# Antibody Fv variants against a Nif11 domain-containing protein

## The site and the starting design

The target is a Nif11 domain-containing protein from Cyanophyceae. Its binding site sets a mixed chemical problem: acidic helix residues (Glu12, Glu16, Asp30) lie near basic ones (Arg18, Arg22), beside a C-terminal stretch, Ser64 to Ile70, that is polar, charged and aromatic by turns. A binder has to match charges locally and still cover Tyr21, Tyr69 and Ile70.

Target sequence: MNKQKLLDRAREFGGEARANYRADVITKADRDDLVSAAGLSDWGDFPEDLRRELIAAFAEGYRSESKHYI

The binder is an antibody Fv. Prefixes H: and L: mark its heavy and light chains, numbered sequentially rather than by an antibody scheme; residues without a prefix belong to the target.

Starting design: VH: EVQLVQSGAEVKKPGESLKISCKGSGYSFDYHNDGWVRQMPGKGLEWMGVIFTKNGEKRYSPSFQGQVTISADKSISTAYLQWSSLKASDTAMYYCARRPIKGDPYVRSGYEEVWGKGTTVTVSS VL: QSVLTQPPSASGTPGQRVTISCSGSSSDVGSFSAYWYQQLPGTAPKLFIYRSNKRPSGVPDRFSGSKSGTSASLAISGLRSEDEADYYCAADDDSRERYVFGTGTKVTVL

Here is the predicted structure of the unmutated complex.
Amino acid sequence: MNKQKLLDRAREFGGEARANYRADVITKADRDDLVSAAGLSDWGDFPEDLRRELIAAFAEGYRSESKHYI
Amino acid sequence: EVQLVQSGAEVKKPGESLKISCKGSGYSFDYHNDGWVRQMPGKGLEWMGVIFTKNGEKRYSPSFQGQVTISADKSISTAYLQWSSLKASDTAMYYCARRPIKGDPYVRSGYEEVWGKGTTVTVSS
Amino acid sequence: QSVLTQPPSASGTPGQRVTISCSGSSSDVGSFSAYWYQQLPGTAPKLFIYRSNKRPSGVPDRFSGSKSGTSASLAISGLRSEDEADYYCAADDDSRERYVFGTGTKVTVL
């Protein structure tokens, strides 16, 4: 999975977290999914810069959603 | 599959009270939001308010604050919309919508939102 | 107050692509993800697009959504007679803790 698709997926997880009343925190479940999607074995296998970008994309996705009032 | 069954059509006079219901059937989650939407004849959709069953909090559109009461009974998977004194201008279709809340981050079942078929309320002298 | 403005009508012939715009009256309501509903005549609204560009299970992939800034768009490609309906956008206005529906668009298949 290329870098942009991974970032889009992290952004989706952020939005999901907001919509389901969870905190703005990338969880082990989110990290495990991203690791699997990248074909890696561990979160630490990502380059440090990419890990920071994935966390930032999650936060961006979170901020772009709301509690959802319906 | 989750379905919402709304109570039957109502014909009322101004000043009468009314409570209409929206019951979920099928599998449902521990938490959900129940929204109410008005549609006057020939008009668009108007959000009236929502109840969050996780904590019992409610939010109302300013147009409906003090005009209606939204409530829920989780034990029977039912949301309610009620008026203490109906007006002719309350004549409309009333829809309920339900969104399940998935608190467990390991549950990736996507977004779900189900609408009832509506309850027609007619208020006339 | 926060308003989501849509064109009152749109039309096309079978097989054409029709697009519907949805514009927020303020950045508060326009900054959040857009939702789209189809309402067939005499029926309840049905969710067709959530979080700006995603389809629930069972919604044909000829329906697509997009968002840029405070504007959202619904596109219907390969227009069919059964697509004749009213379409509403919606979004949260989180600062005012409410949901806002758009003004609605009647799509006619010619």

All structures and effects here are computed: each effect comes from a structure prediction model's view of the interface, and no experiment has confirmed any of them.

## H:Phe52Leu with L:Arg51Ser

In the starting design, the first current lead, H:Phe52 packs against Tyr21, Lys67 and Tyr69, while L:Arg51 lies against Glu65. Mutant H:Phe52Leu/L:Arg51Ser; target binding is predicted to be preserved, and the current lead stays. H:Leu52 keeps only Tyr21, and L:Ser51 has no lasting contact. The lost contacts are probably peripheral ones.

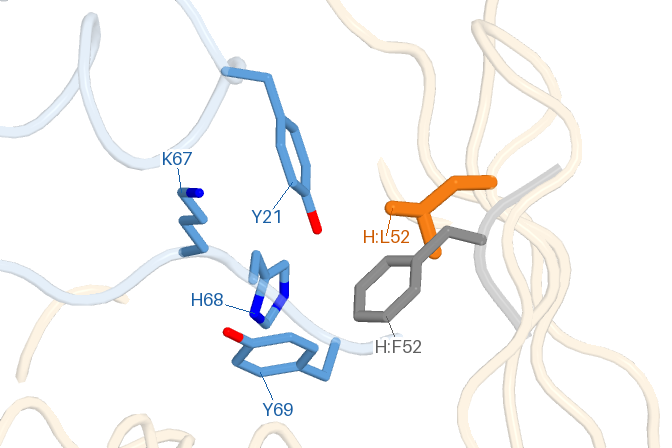
H:Phe52Leu near target Tyr21, Lys67, His68 and Tyr69, with the old side chain gray, the new one orange and target residues blue. Dashes in these pictures mark polar contacts in a single prediction; some don't hold up in repeat predictions, and the text doesn't count them.

## H:Pro105Leu with L:Ser33Gly and L:Asp92Ser

H:Pro105 packs on Arg22 and Ala29. L:Ser33 hydrogen-bonds to Glu65, and L:Asp92 reaches Ser66, His68 and Tyr69. Taken on its own, this triple variant may well bind the target less tightly than the current lead, by the model's prediction, so the lead stays. H:Leu105 loses its contacts, L:Gly33 bonds to Glu65 through backbone alone, and L:Ser92 keeps Ser66 but gives up His68 and Tyr69. The shorter, uncharged serine plausibly contributes, though the three effects cannot be separated.

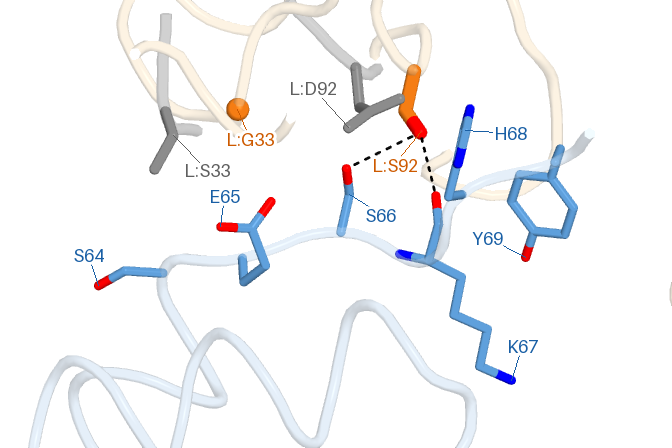
L:Asp92Ser and L:Ser33Gly beside target residues Ser64 to Tyr69.

## H:Asp104Lys with H:Tyr106Leu and L:Ser33Gly

H:Asp104 only grazes Arg22, H:Tyr106 packs on Ala29, and L:Ser33 hydrogen-bonds to Glu65. It is binding to the target that is assessed for this variant; it is predicted to bind much less strongly than the current lead, which remains in place. The model finds no reliable placement for the new side chains. One possible factor is that lysine brings positive charge towards Arg22.

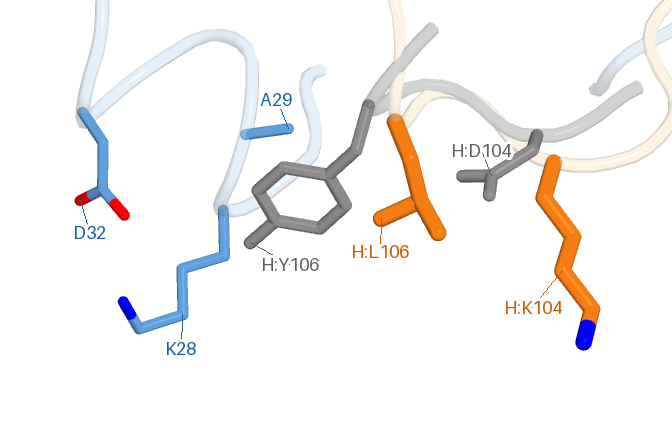
H:Tyr106Leu and H:Asp104Lys near target Lys28, Ala29 and Asp32.

## H:Val50Pro with H:Arg108Leu and L:Glu97Ile

H:Val50 and L:Glu97 both pack on Tyr69. H:Arg108 lies against Phe13 and Glu16 and forms salt bridges with Glu16 and Asp30. The variant probably binds far less strongly, according to the prediction, and is not carried forward. Its interface is not modelled with confidence. Leucine cannot replace arginine's charge opposite two acids, a likely part of the loss.

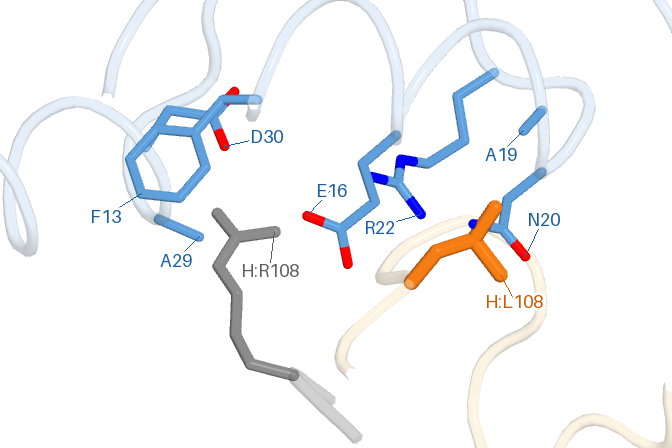
H:Arg108Leu, laid onto the earlier design's pose, near target Phe13, Glu16, Arg22 and Asp30.

## H:Val107Ile with L:Lys54Phe

H:Val107 makes only slight contact with Glu16; L:Lys54 packs on Glu12 and forms a salt bridge with it. The thing to know about this pair of mutations is that it is predicted to leave the interaction with the target about as it was. The current lead stays. H:Ile107 still just brushes Glu16. L:Phe54 keeps the packing on Glu12 but not the salt bridge, and a new hydrogen bond from L:Tyr50 to Glu12 may compensate.

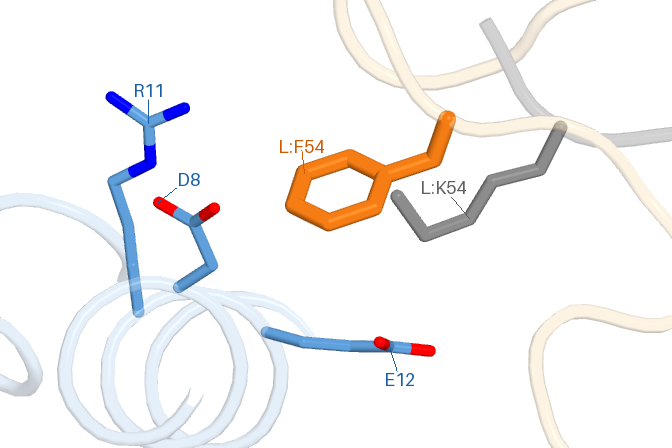
L:Lys54Phe near target Asp8, Arg11 and Glu12.

## H:Ala97Leu with H:Glu113Asp

H:Ala97 packs on Ile70, and H:Glu113 lightly touches His68 and Ile70. Mutant H:Ala97Leu/H:Glu113Asp; target binding is predicted to be diminished, and the current lead is kept. H:Leu97 still packs on Ile70, but hydrogen bonds from H:Asn33 to Tyr21 and from H:Tyr111 to His68 disappear. The bulkier leucine may be disturbing its neighbours.

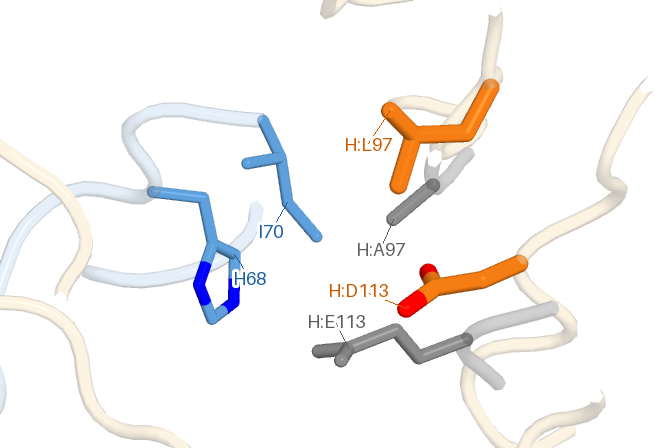
H:Ala97Leu and H:Glu113Asp near target His68 and Ile70.

## H:Val50Ile with H:Arg99Val and L:Asp94Phe

H:Val50 packs on Tyr69. H:Arg99 hydrogen-bonds to the backbone of Ala19 and packs on His68. L:Asp94 pairs with Arg18 and also contacts Ser66 and Tyr69. On its own, the variant may well bind less tightly than the current lead, the model predicts, and the lead stands. The new contacts cannot be read with confidence. Valine cannot form arginine's side-chain hydrogen bond, nor phenylalanine aspartate's salt bridge, so either change could matter.

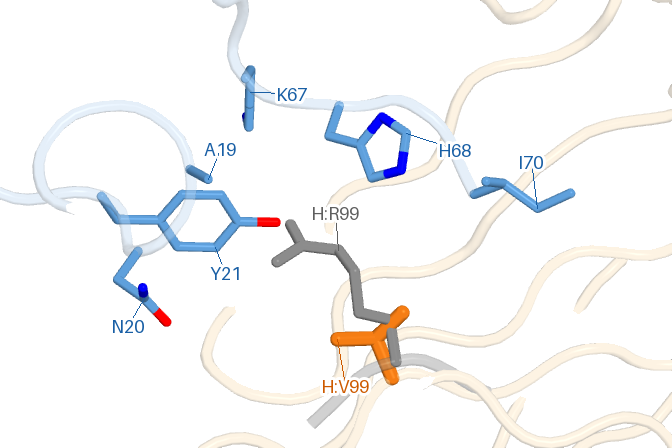
H:Arg99Val, laid onto the earlier design's pose, near target Ala19, Asn20, His68 and Ile70.

## H:Asp104Ser with L:Asp94Asn

H:Asp104 sits at the edge of Arg22, while L:Asp94 holds its salt bridge to Arg18 and its hydrogen bond to Tyr69. Binding to the target is again what is assessed; this variant is predicted to bind less strongly than the current lead, which is retained. The modelled pose is too uncertain to show replacement contacts. Both mutations remove a negative charge near an arginine, which fits the loss.

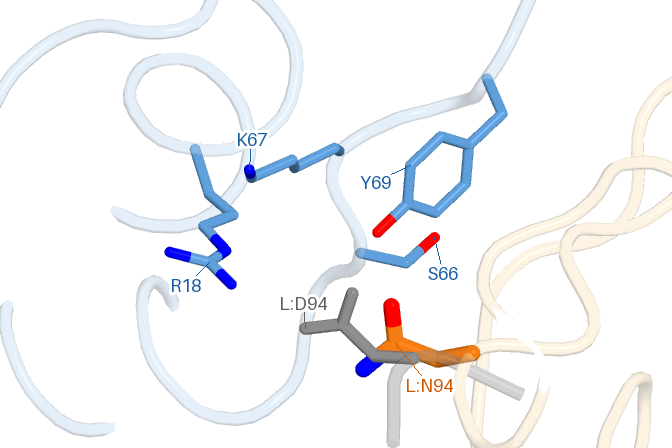
L:Asp94Asn near target Arg18, Ser66, Lys67 and Tyr69.

## L:Arg51Ser with L:Asp94Gly and L:Glu97Phe

L:Arg51 packs on Glu65, L:Asp94 bridges to Arg18, and L:Glu97 packs on Tyr69. The triple variant probably binds far less strongly, as modelled, and goes no further. No dependable contacts emerge for the new residues. Glycine leaves no side chain to answer Arg18, one plausible cause among three.

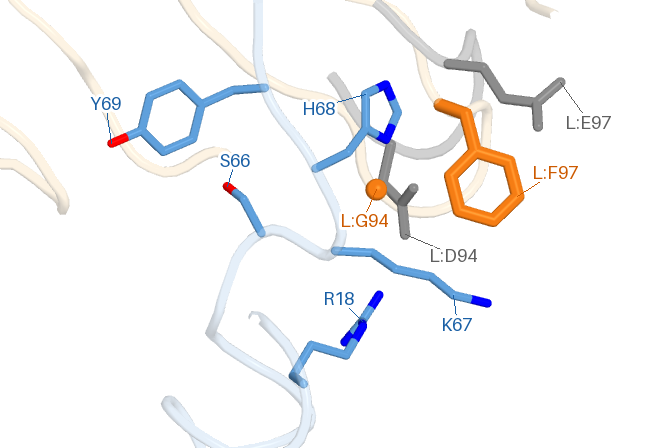
L:Asp94Gly and L:Glu97Phe near target Arg18, Ser66, Lys67, His68 and Tyr69.

## H:Asn33Asp with L:Ser33Arg and L:Asp92Glu

H:Asn33 hydrogen-bonds to Tyr21 and to the backbone of His68 and Ile70. L:Ser33 bonds to Glu65, and L:Asp92 serves Ser66, His68 and Tyr69. The thing to know about this combination is that it is predicted to weaken the interaction with the target severely; the current lead stays. The computed interface is not trustworthy in detail. L:Glu92 keeps the charge but is longer, so poor fit is one candidate reason.

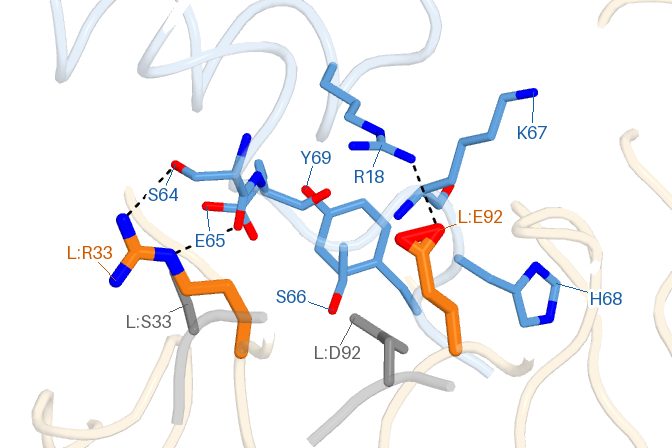
L:Asp92Glu and L:Ser33Arg near target Arg18 and residues Ser64 to Tyr69.

## H:Val107Ile with L:Arg98Glu

H:Val107 grazes Glu16, and L:Arg98 grazes Tyr69. Mutant H:Val107Ile/L:Arg98Glu; target binding is predicted to be enhanced, and this variant becomes the current lead. H:Ile107 now brushes Ala29, and L:Glu98 still only brushes Tyr69. Direct contacts therefore do not explain the gain. The reversed charge at L:98 may suit the basic residues nearby.

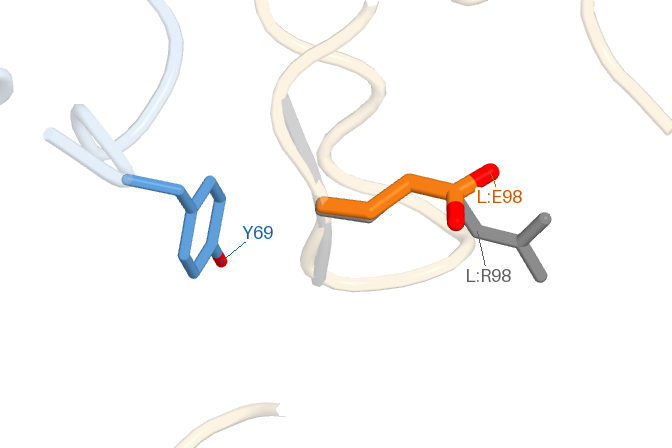
L:Arg98Glu near target Tyr69, with the old binder laid onto the new pose.

## H:Lys102Asn with L:Phe32Tyr and L:Ser33Asn

In the new lead, H:Lys102 has no steady contact, L:Phe32 packs on Ser64, Glu65 and Ser66, and L:Ser33 hydrogen-bonds to Glu65. Taken on its own, the triple variant may well bind more tightly than the current lead, by prediction, and it takes over that role. L:Tyr32 gains a hydrogen bond to Lys67. L:Asn33 keeps Glu65 and adds packing and a backbone-to-backbone bond at Ser64. H:Asn102 bonds to Asn20 and Arg22 through its backbone. Added polar groups on a polar stretch plausibly help, but the shares are unknown.

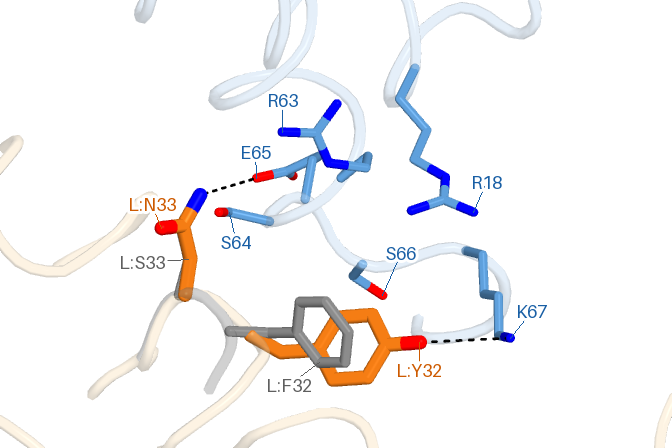
L:Phe32Tyr and L:Ser33Asn near target Ser64, Glu65, Ser66 and Lys67, with the old binder laid onto the new pose.

## H:Arg99Lys with L:Tyr32Phe and L:Glu98Arg

H:Arg99 now hydrogen-bonds to the backbone of Ala19 and Ile70 and packs on both and on Tyr69. L:Tyr32 bonds to Lys67; L:Glu98 barely meets His68. Assessed for binding to the target, this variant is predicted to bind far less strongly than the current lead, which stays. H:Lys99 shifts to Asn20 and His68, and L:Phe32 loses its contact. Lysine, though also positive, does not reproduce arginine's contacts here, and phenylalanine lacks the hydroxyl.

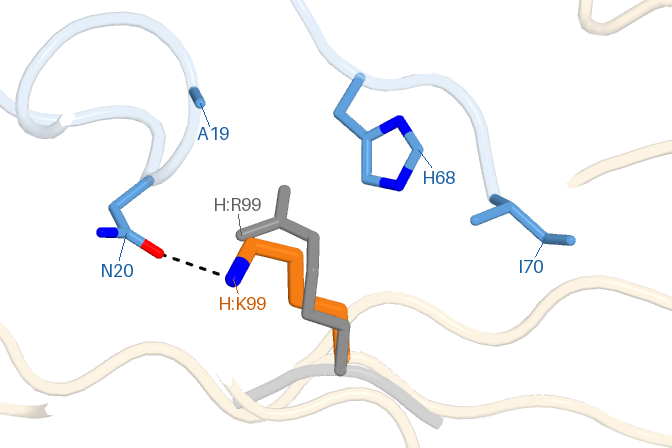
H:Arg99Lys near target Ala19, Asn20, His68 and Ile70, with the old binder laid onto the new pose.

## L:Arg51Lys with L:Tyr99Val

L:Arg51 now forms a salt bridge with Glu65, hydrogen-bonds to the backbone of Gly15 and packs on Gly15, Glu16 and Glu65. L:Tyr99 packs on Tyr69. The variant probably binds less strongly, in the model's estimate, and is dropped. L:Lys51 retains only a hydrogen bond to the backbone of Glu12, and L:Val99 packs on His68 instead. Losing the salt bridge and an aromatic partner for Tyr69 may both count.

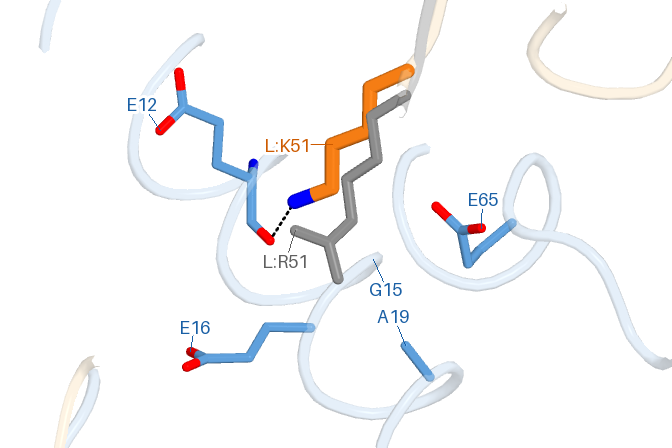
L:Arg51Lys near target Glu12, Gly15, Glu16 and Glu65.

## H:Phe52Leu with H:Ile107Lys

H:Phe52 packs on Tyr21, and H:Ile107 skims Glu16. The thing to know about this pair is that it is predicted to leave the interaction with the target essentially unchanged, so the current lead stays. H:Leu52 still packs on Tyr21, and H:Lys107 still only skims Glu16. A second apolar side chain evidently suffices in the model for Tyr21.

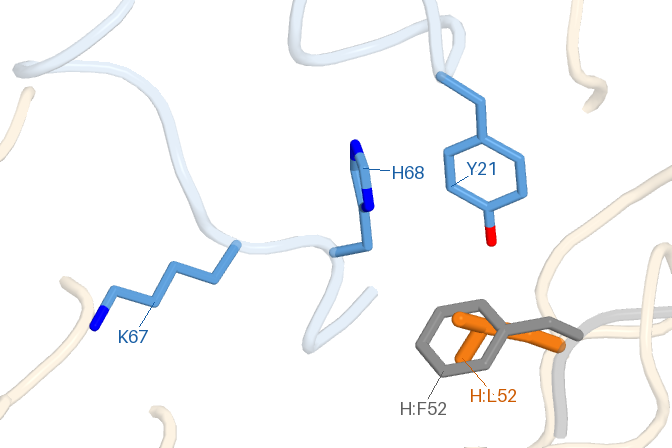
H:Phe52Leu near target Tyr21, Lys67 and His68.

## H:Ala97Ser with L:Arg51Tyr

H:Ala97 packs on Ile70, and L:Arg51 keeps its salt bridge to Glu65 and its contacts at Gly15 and Glu16. Mutant H:Ala97Ser/L:Arg51Tyr; target binding is predicted to be strongly diminished, and the current lead is kept. The new side chains have no well-defined placement. Tyrosine cannot supply the positive charge facing Glu65, a likely contributor.

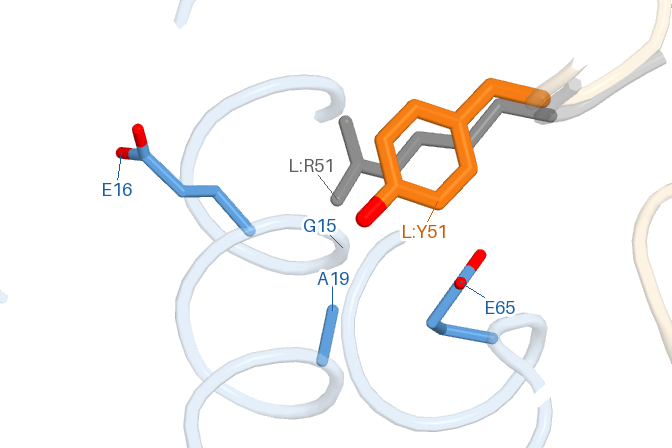
L:Arg51Tyr, laid onto the earlier design's pose, near target Gly15, Glu16 and Glu65.

## H:Arg99Tyr with H:Arg108Tyr and L:Asp92Gly

H:Arg99 holds Ala19, Tyr69 and Ile70; H:Arg108 bridges to Glu16 and Asp30; L:Asp92 hydrogen-bonds to Ser66 and the backbone of Lys67. On its own, this variant may well bind far less tightly than the current lead, the model predicts, and the lead stays. H:Tyr99 keeps Ala19 and bonds to Asn20, H:Tyr108 only packs on Glu16, and L:Gly92 barely touches Lys67. Three charged side chains vanish together, which fits a large loss.

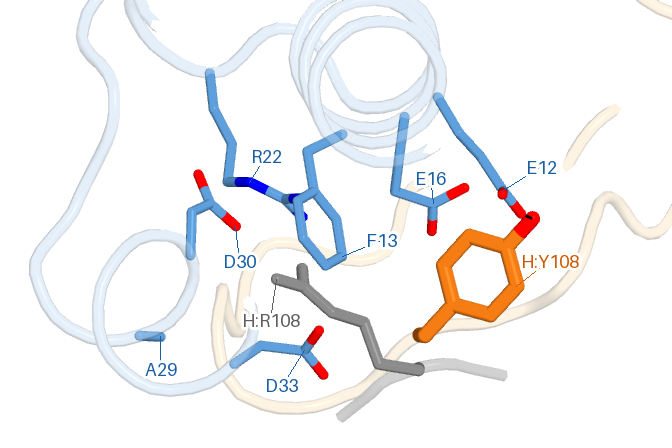
H:Arg108Tyr near target Phe13, Glu16, Arg22 and Asp30.

## The resulting design

The overall best is the lead carrying H:Lys102Asn, H:Val107Ile, L:Phe32Tyr, L:Ser33Asn and L:Arg98Glu. It is predicted to bind far more strongly than the starting design, with moderate confidence in the modelled interface.

Final design: VH: EVQLVQSGAEVKKPGESLKISCKGSGYSFDYHNDGWVRQMPGKGLEWMGVIFTKNGEKRYSPSFQGQVTISADKSISTAYLQWSSLKASDTAMYYCARRPINGDPYIRSGYEEVWGKGTTVTVSS VL: QSVLTQPPSASGTPGQRVTISCSGSSSDVGSYNAYWYQQLPGTAPKLFIYRSNKRPSGVPDRFSGSKSGTSASLAISGLRSEDEADYYCAADDDSREEYVFGTGTKVTVL

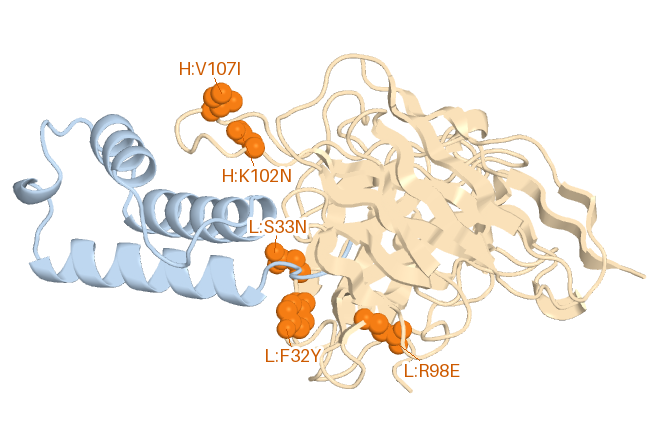
The whole final complex, target pale blue and binder pale orange, with the side chains that differ from the start as orange spheres.

## What this target wants from a binder

The predictions favor charge placed opposite charge. H:108 appears to need arginine facing Glu16 and Asp30, since leucine and tyrosine both accompany large losses. H:99 also favors arginine, for its contacts with Ala19 and the C-terminal stretch; valine, lysine and tyrosine all appear in weaker variants. In the light chain, aspartate is favored at L:92 and L:94, where every replacement tried coincides with a loss.

Along Ser64 to Lys67, the predictions favor polar side chains, with tyrosine at L:32 and asparagine at L:33. At H:97, a small apolar alanine suits Ile70 better than leucine or serine seems to, and L:99 favors tyrosine against Tyr69.

Other positions are more forgiving. H:52 accepts leucine, and H:107 accepts valine, isoleucine or lysine. L:51 depends on context: serine is tolerated in one early pairing, but arginine is favored once it bridges to Glu65. Glutamate at L:98 is promising, though its contacts do not say why.

What to avoid, then, is removing charge at the paired positions or adding bulk beside Ile70. Most mutations are tested in combination, so these single-position lessons remain tentative.